How do you grip a protein surface that is mostly greasy but dotted with charges? Leucines, isoleucines and aromatic rings offer plenty to pack against, yet they give little direction, and the glutamates and arginine among them are costly to bury without a partner. That is the problem posed by this site on a DUF5678 domain-containing protein from the TACK group of archaea. Our binder is a nanobody of 124 residues.

The target sequence: MSEILVLFDEYDKNWSWFMEHYEELAERFDGEFVAIYQQRVVDHEKDIGSLMKRIRKKYPLGQVLVEFVSKEKLAFII

The starting nanobody: EVQLVESGGGLVQPGGSLRLSCAASGRSFSILLGGWYRQAPGKGRELVAGIDWSDGTTGYADSVKGRFTISRDNAKNTLYLQMNSLRPEDTAVYYCAFIVFRGDDGGGRIPLYWGQGTLVTVSS

In silico complex, binder last:
Amino acid sequence: MSEILVLFDEYDKNWSWFMEHYEELAERFDGEFVAIYQQRVVDHEKDIGSLMKRIRKKYPLGQVLVEFVSKEKLAFII
Amino acid sequence: EVQLVESGGGLVQPGGSLRLSCAASGRSFSILLGGWYRQAPGKGRELVAGIDWSDGTTGYADSVKGRFTISRDNAKNTLYLQMNSLRPEDTAVYYCAFIVFRGDDGGGRIPLYWGQGTLVTVSS
């Protein structure tokens, strides 16, 4: 599998992991953005600017999923 | 948000060719990676081609290597898939996908967007 397909595949796994664990993430990090890398939360923050400054330093952006989580949005995920 | 519009699907005979297009539009985004997935009836979704938007580096699944060519037009935010030497087993709904950076108001998310799909049928 070529390097670029591996990156796409890994991001898709991050998305699937995020969706499967959304309820837990929303409970733990309500009102925050979470950064997912290799199917793990590697960082989280209420202020997206601060989060992205840290993420840019450590990870290629194409390999990190960054999304907002909220208890109020649980019904929209299902 | 970002909207994706796919086109170019249709009915074609084995050995034929089709070119798929996928245009992204919206505000405050830049594409990091582009890709094409396909899903045949009763099967899981398969990534068949990908491209790094910045340097144009491409990758292909073994099942399509040598027959399919992914490309992009940076100015139009458009992704292409040239499909040659088509076989009946290439019959599927083809989805474009983009991993994008949303640089809106002090930084942004890195979401994945999907098109609604375009049907390719390869039949004699």

Residues are numbered sequentially along each chain, with no antibody numbering scheme. Every structure and every change in binding here comes from computation, not experiment.

At the start, the nanobody's L33, Y37, L47 and I99 gather around the target's F8, while its CDR3 loop reaches the target's Y11, L61, V66 and E67. A script chooses the mutations. Each mutant is built on and compared with the parent sequence, the best design so far, and its mutations carry forward only if it becomes the new parent.

## T58A, R109F and P111L

In CDR2, T58 grazes the target's I4. In CDR3, R109 packs against target F33 and forms a salt bridge with E67, while P111 brushes target Y11 and E67. Would the nanobody bind better or worse after T58A, R109F and P111L?

Worse, the prediction says, and no reliable pose emerges. Losing the salt bridge is a plausible cause, but the three mutations cannot be judged separately.

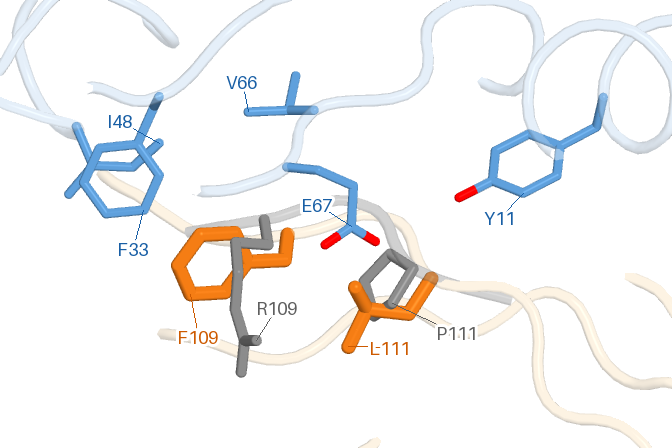
R109F and P111L near target Y11, F33 and E67, with old side chains in gray, new ones in orange and target residues in blue. In every panel, a dashed line is a polar contact in that particular model; the text counts only contacts that most of the models share.

## L32E

L32, in CDR1, rests against L61 in a target loop. Does binding rise after L32E?

No, it is predicted to fall, and the complex cannot be placed with confidence. A carboxylate is probably a poor neighbor for a leucine, which offers nothing to replace the water it would shed.

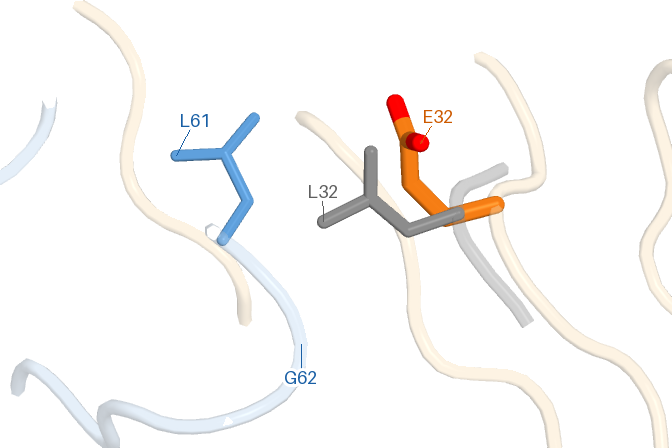
L32E beside target L61 and G62.

## G59R

G59, in CDR2, lies just within reach of the target's S2, I4 and L5. True or false: G59R strengthens binding?

False; predicted binding gets much weaker, with no dependable pose. Glycine may be what lets this part of the nanobody sit so close to the target, leaving no room for arginine.

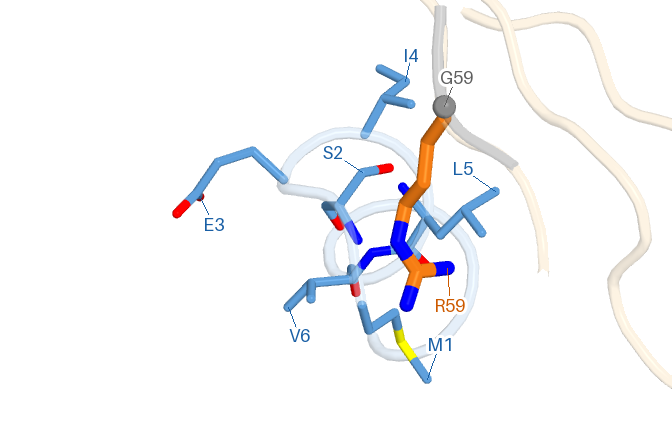
G59R near target S2, I4 and L5, with the mutant laid onto the earlier design's pose.

## D52R

D52, also in CDR2, makes only glancing contact with the target's I4. Does D52R make this a better or a worse binder?

A better one, by prediction, and it becomes the parent sequence. R52 forms a salt bridge with target E3 and packs against I4. Arginine seems to suit both neighbors: its tip complements a glutamate that aspartate would repel, and its hydrocarbon stem can lie along the isoleucine.

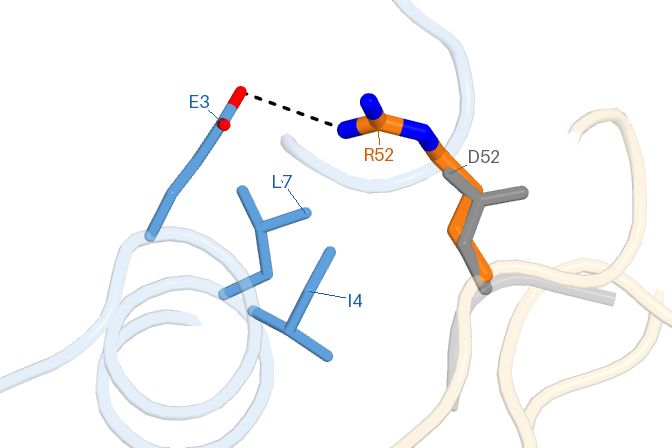
D52R with target E3, I4 and L7.

## L33M, G108R and R109K

L33, in CDR1, packs against the target's L7 and F8. In CDR3, G108 skims target I48, M52 and V66, and R109 pairs with E67. If you tried L33M, G108R and R109K, what would you anticipate?

The forecast is a steep decline, without a trustworthy pose. Lysine keeps the positive charge at 109, but that is not enough to preserve binding in this combination. Crowding at 108 or poorer packing at 33 could also be responsible.

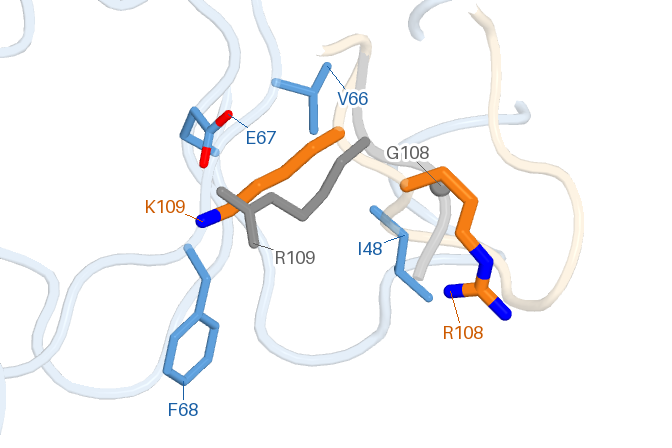
R109K and G108R near target I48, V66 and E67, with the mutant laid onto the earlier design's pose.

## T57S

T57, in CDR2, leans on the target's I4. Would binding be better or worse after T57S?

Neither; it is expected to be similar, so the parent stays. Serine still packs against I4, which suggests that threonine's extra methyl group adds little.

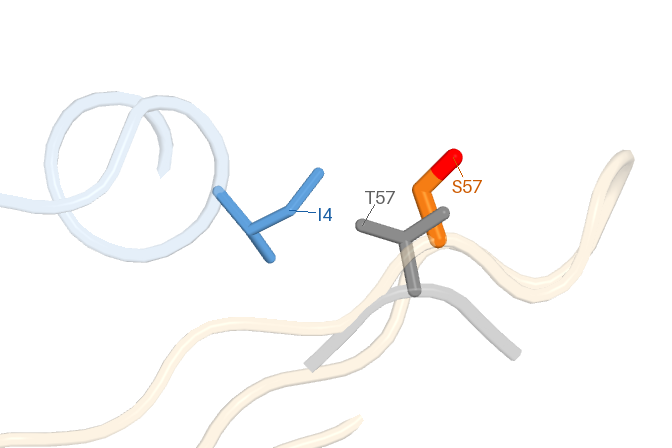
T57S beside target I4.

## G50Y

G50, in CDR2, lightly touches I4, L5 and F8 on a target helix. Does binding go up with G50Y?

No, computed binding drops sharply, and no convincing pose is found. A ring might seem a good match for such greasy neighbors, but the helix probably occupies the space it would need.

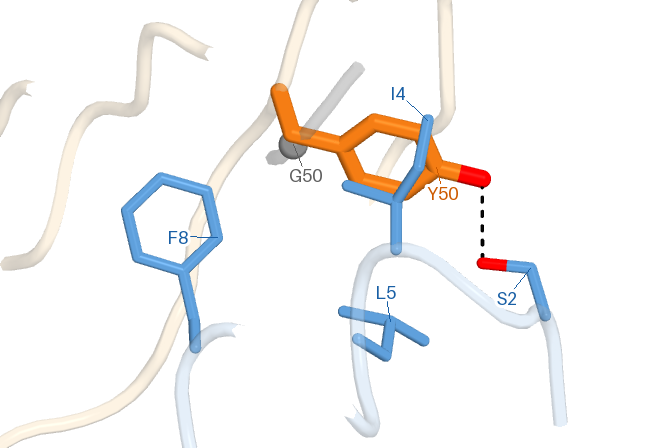
G50Y facing target I4, L5 and F8.

## I110E

I110, in CDR3, packs against the target's L61 and hydrogen-bonds through its backbone to target Y11. Is it true that I110E strengthens binding?

No; binding is predicted to weaken. Glutamate keeps both contacts and adds a hydrogen bond to the backbone of target G62, while the nanobody's R109 gains packing on target I48 and V66. The likely catch is the cost of pulling a charge out of water into largely nonpolar surroundings.

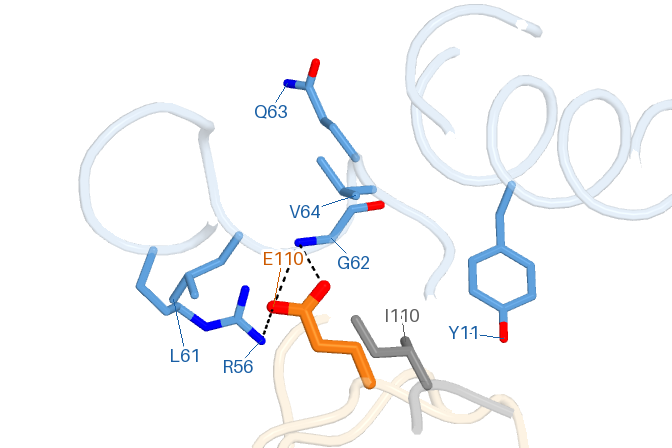
I110E among target Y11, L61 and G62.

## I99T

I99, in CDR3, sits against the target's aromatic pair, F8 and Y11. Does I99T leave us with a better or a worse binder?

A much worse one in the model, with no reliable pose. Threonine is branched like isoleucine but smaller and polar, so it probably leaves the rings poorly covered and buries an unpartnered hydroxyl.

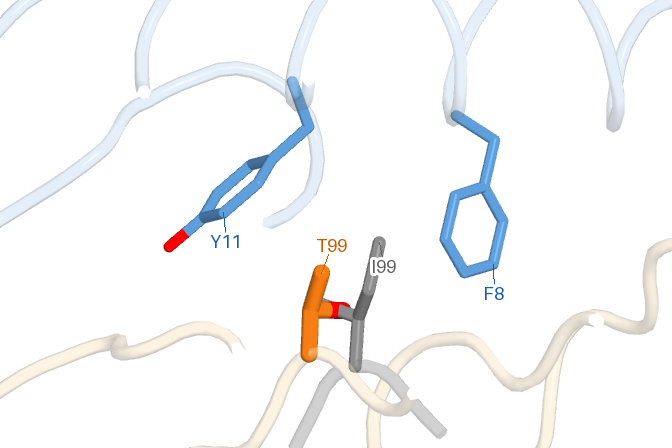
I99T next to target F8 and Y11.

## L32Y

Back in CDR1, L32 still rests on the target's L61. What would you expect from L32Y?

A predicted improvement, giving us a new parent. Y32 packs against target G62, as do the nanobody's F101 and I110, the latter giving up L61. The backbone of nanobody G106 also gains a hydrogen bond to target R56. Glycine leaves its backbone exposed, so a flat ring can plausibly settle there in a way that neither leucine nor glutamate can.

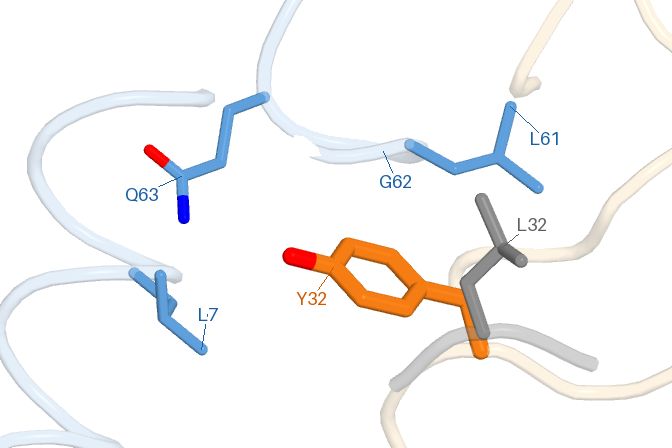
L32Y beside target L61, G62 and Q63.

## I99L

I99 still packs against the target's F8 and Y11. Would the nanobody bind better or worse with I99L?

Worse, according to the prediction. Leucine touches both rings, and nanobody Y37 and R109 gain contacts with target D12 and M52, respectively. But Y32 and F101 leave target G62, and I110 loses its backbone hydrogen bond to Y11. In this parent, a change in branching appears to be enough to shift the surrounding loops.

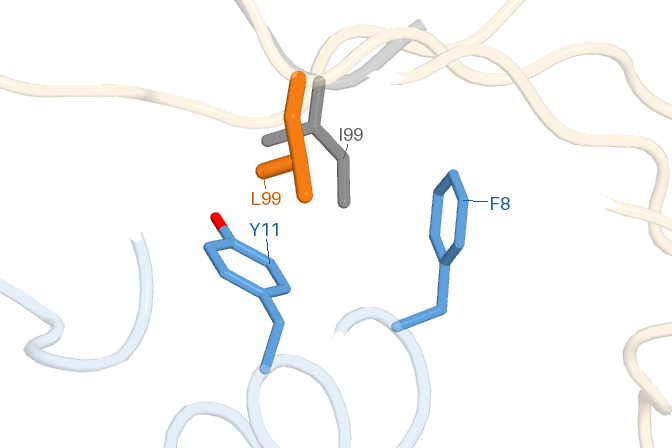
I99L against target F8 and Y11.

## F101M, G107N and L112I

In CDR3, F101 covers the target's L61 and G62, G107 grazes R56, and L112 both packs against Y11 and hydrogen-bonds to it through the backbone. Does binding rise after F101M, G107N and L112I?

No, it is predicted to fall a long way. I112 keeps its hold on target Y11, N107 reaches I48, and nanobody Y37 picks up D12. However, M101 retains only target L61, and nanobody G106 loses its bond to R56. Removing the ring at 101 may matter, though this mutant doesn't isolate it.

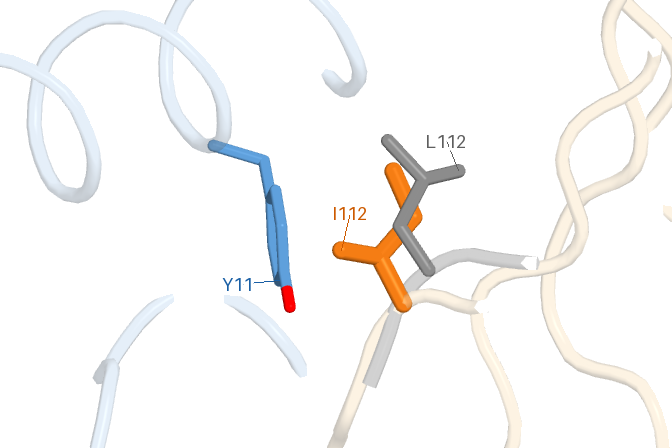
L112I beside target Y11.

## R109A

In the current parent, R109 only brushes the target's F33, I48, V66 and E67. True or false: R109A strengthens binding?

False; modelled binding weakens. A109 makes a backbone-to-backbone hydrogen bond with target V64, while nanobody G106 loses its bond to R56. Even with such light contacts, arginine may help position CDR3 and provide attraction toward target E67.

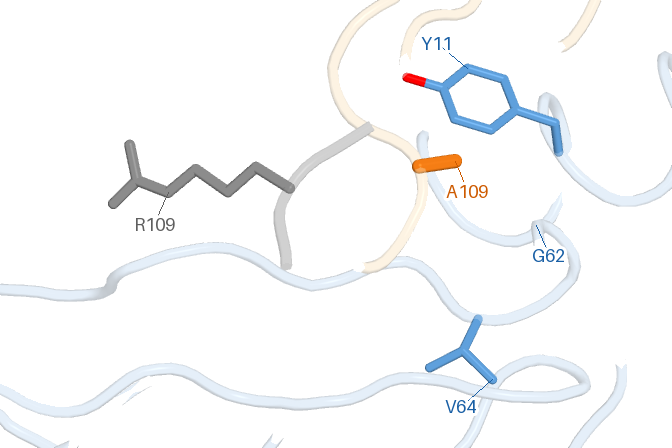
R109A near target Y11, G62 and V64, with the old binder laid onto the new pose.

## F101V, G108V and L112F

F101 lies on the target's L61 and G62, G108 just reaches M52, and L112 holds Y11 by packing and a backbone hydrogen bond. Do F101V, G108V and L112F make a better or a worse binder?

A far worse one, as computed. F112 spreads across target F8, Y11, D12 and W15 but loses the hydrogen bond. V101 has no stable contact, and V108 only skims target I48 and M52. Nanobody G106 and I110 also let go of target R56 and G62, respectively. The added bulk at 112 and the lost ring at 101 are both suspects.

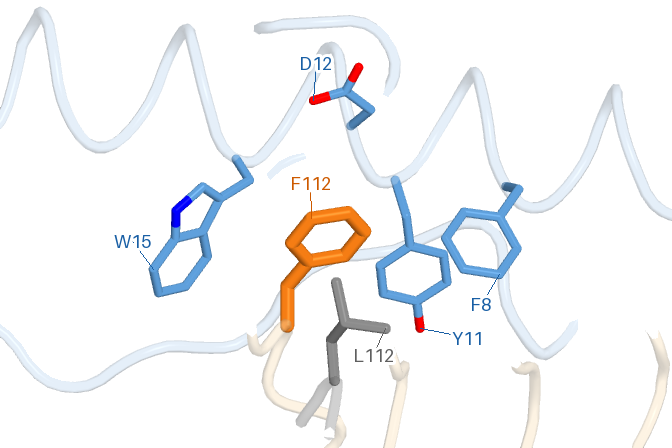
L112F among target F8, Y11, D12 and W15.

## R109Y

R109 remains in loose contact with the target's F33, I48, V66 and E67. What would you anticipate from R109Y?

A large predicted decline. Y109 packs against target Y11 and the stretch from G62 to L65, hydrogen-bonds to N14, and pairs its backbone with V64 and V66. Meanwhile, nanobody I110 loses its packing on target Y11 and G62, and G106 loses R56. Tyrosine seems to win its contacts by displacing a neighbor, while also giving up the positive charge.

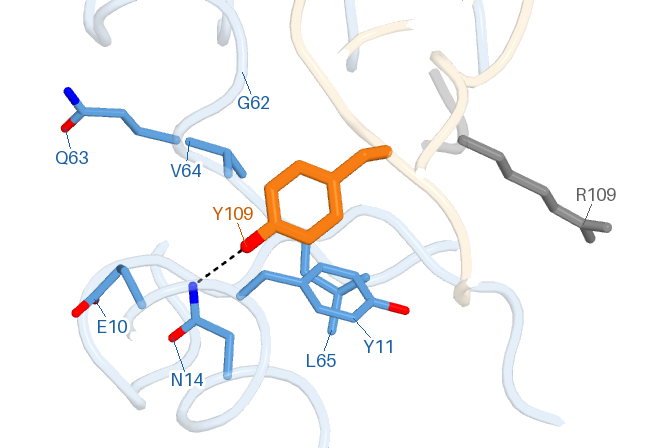
R109Y near target Y11, N14, G62 and V64.

## I99L, G103Y and P111I

Within CDR3, I99 packs against the target's F8 and Y11, G103 has no lasting target contact, and P111 grazes Y11. Would binding be better or worse after I99L, G103Y and P111I?

Better, the model says, and all three enter the parent sequence. The mutated positions touch much what they did before. Nanobody R109 gains target M52, but G106 loses its bond to R56, and I110 loses its Y11 bond and G62 packing. These contacts don't explain the gain. Since I99L alone was unfavorable, one or both companions must matter, perhaps by reshaping the loop.

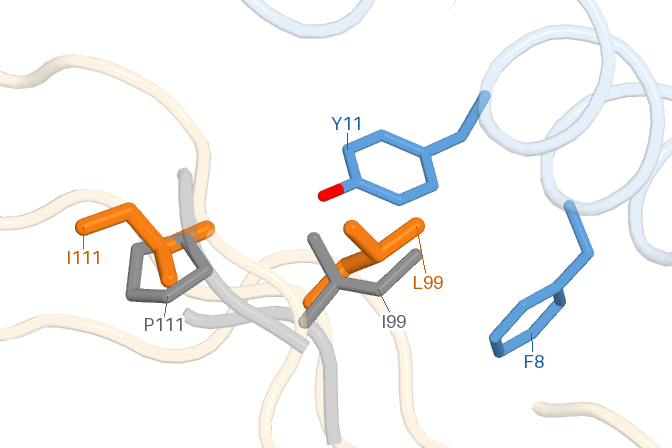
I99L and P111I near target F8 and Y11.

## G59A, L99F and G107F

G59 sits close to the target's S2, I4 and L5, L99 packs against F8 and Y11, and the backbone of G107 hydrogen-bonds to R56. Does binding rise with G59A, L99F and G107F?

No, the prediction is a heavy fall. A59 packs against target I4 and L5, F99 keeps both rings, and F107 adds I48 and G49 while retaining R56. Yet nanobody Y32 and F101 come off target G62, and R109 loses its salt bridge to E67. Together, the larger side chains may prop the interface out of position.

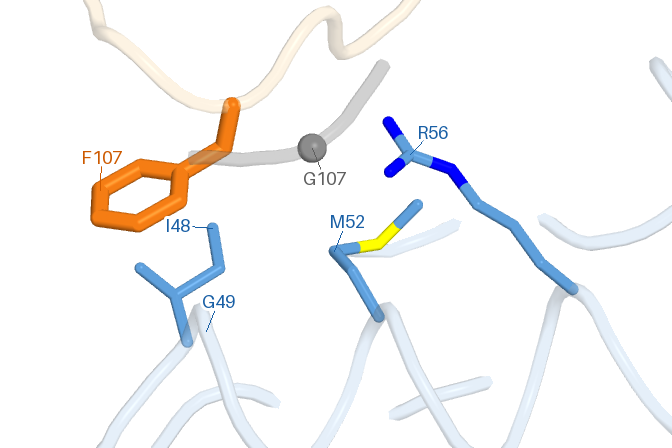
G107F near target I48, G49 and R56.

## S28G, T57S and R102D

Neither S28 in CDR1 nor R102 in CDR3 steadily touches the target, and T57 leans on target I4. Is it true that S28G, T57S and R102D strengthen binding?

Yes, predicted binding improves, and this becomes the parent. S57 keeps target I4, while G28 and D102 make no steady contact. Nanobody I110 gains target G62 and V64, and L99 loses F8. T57S alone was neutral in an earlier parent, so an indirect effect of the other mutations on loop shape or charge is plausible but unproven.

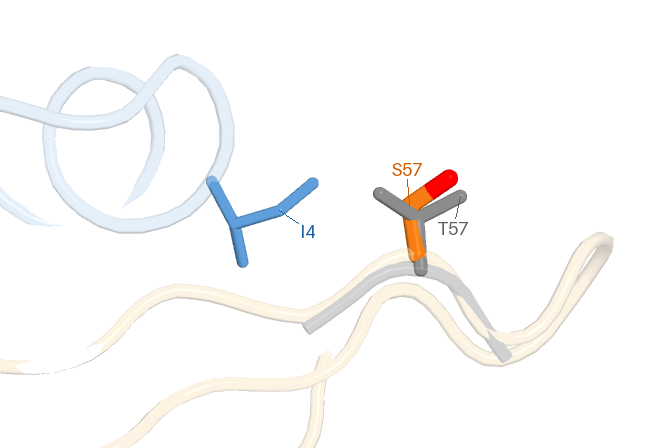
T57S against target I4.

## R109F

R109 now packs against the target's M52 and V66, hydrogen-bonds to the V66 backbone, and forms a salt bridge with E67. Does R109F give a better or a worse binder?

A much worse one is predicted. F109 packs against target F33, I48 and V66, and nanobody L99 regains F8, but I110 loses V64. The ring can stand in for arginine's greasy stem, yet it cannot make the hydrogen bond or salt bridge, which probably accounts for the drop.

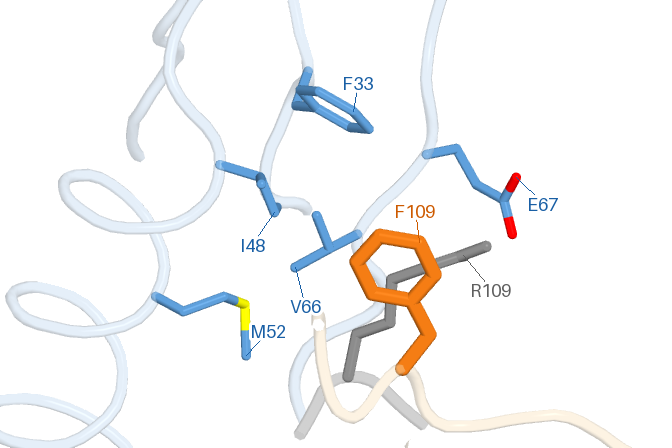
R109F among target F33, I48, V66 and E67.

## What this target wants

The best design carries S28G, L32Y, D52R, T57S, I99L, R102D, G103Y and P111I. It is predicted to bind far better than the starting nanobody, with a confidently modelled interface.

Its sequence: EVQLVESGGGLVQPGGSLRLSCAASGRGFSIYLGGWYRQAPGKGRELVAGIRWSDGSTGYADSVKGRFTISRDNAKNTLYLQMNSLRPEDTAVYYCAFLVFDYDDGGGRIILYWGQGTLVTVSS

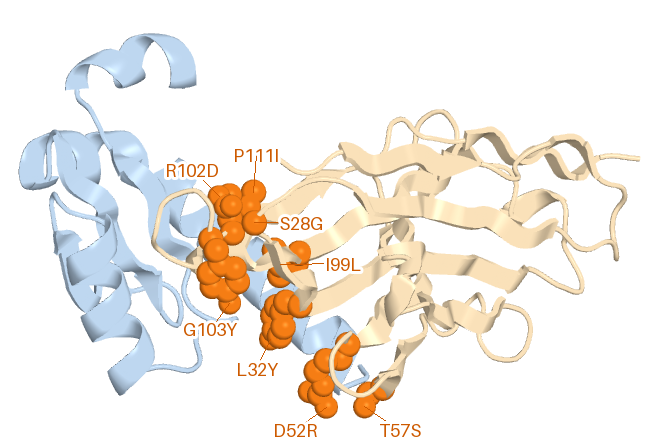
The whole final complex, with the target in pale blue, the nanobody in pale orange and side chains that differ from the start as orange spheres.

The predictions favor a well-fitted hydrophobic center. The nanobody's L33, Y37 and L47 surround target F8, while L99, I110 and L112 cover Y11. Position 99 does best with isoleucine or leucine, depending on the rest of the loop. Over the target's L61 and G62, the favored design places the rings of nanobody Y32 and F101, although the evidence for 101 comes only from combined mutations.

They also favor arginine where a target glutamate adjoins a greasy patch: nanobody R52 for E3 and I4, and R109 for E67, M52 and V66. Every mutant that replaces R109 fares worse. Nanobody position 57 accepts serine or threonine against target I4, and the backbone of G107 holds target R56.

The changes to avoid, by these predictions, are bulky residues at nanobody G50 and G59, negative charge at 32 or 110, and a small polar residue at 99. Be wary, too, of judging a mutation by its new contacts alone, since here they often come at the expense of a neighbor's fit.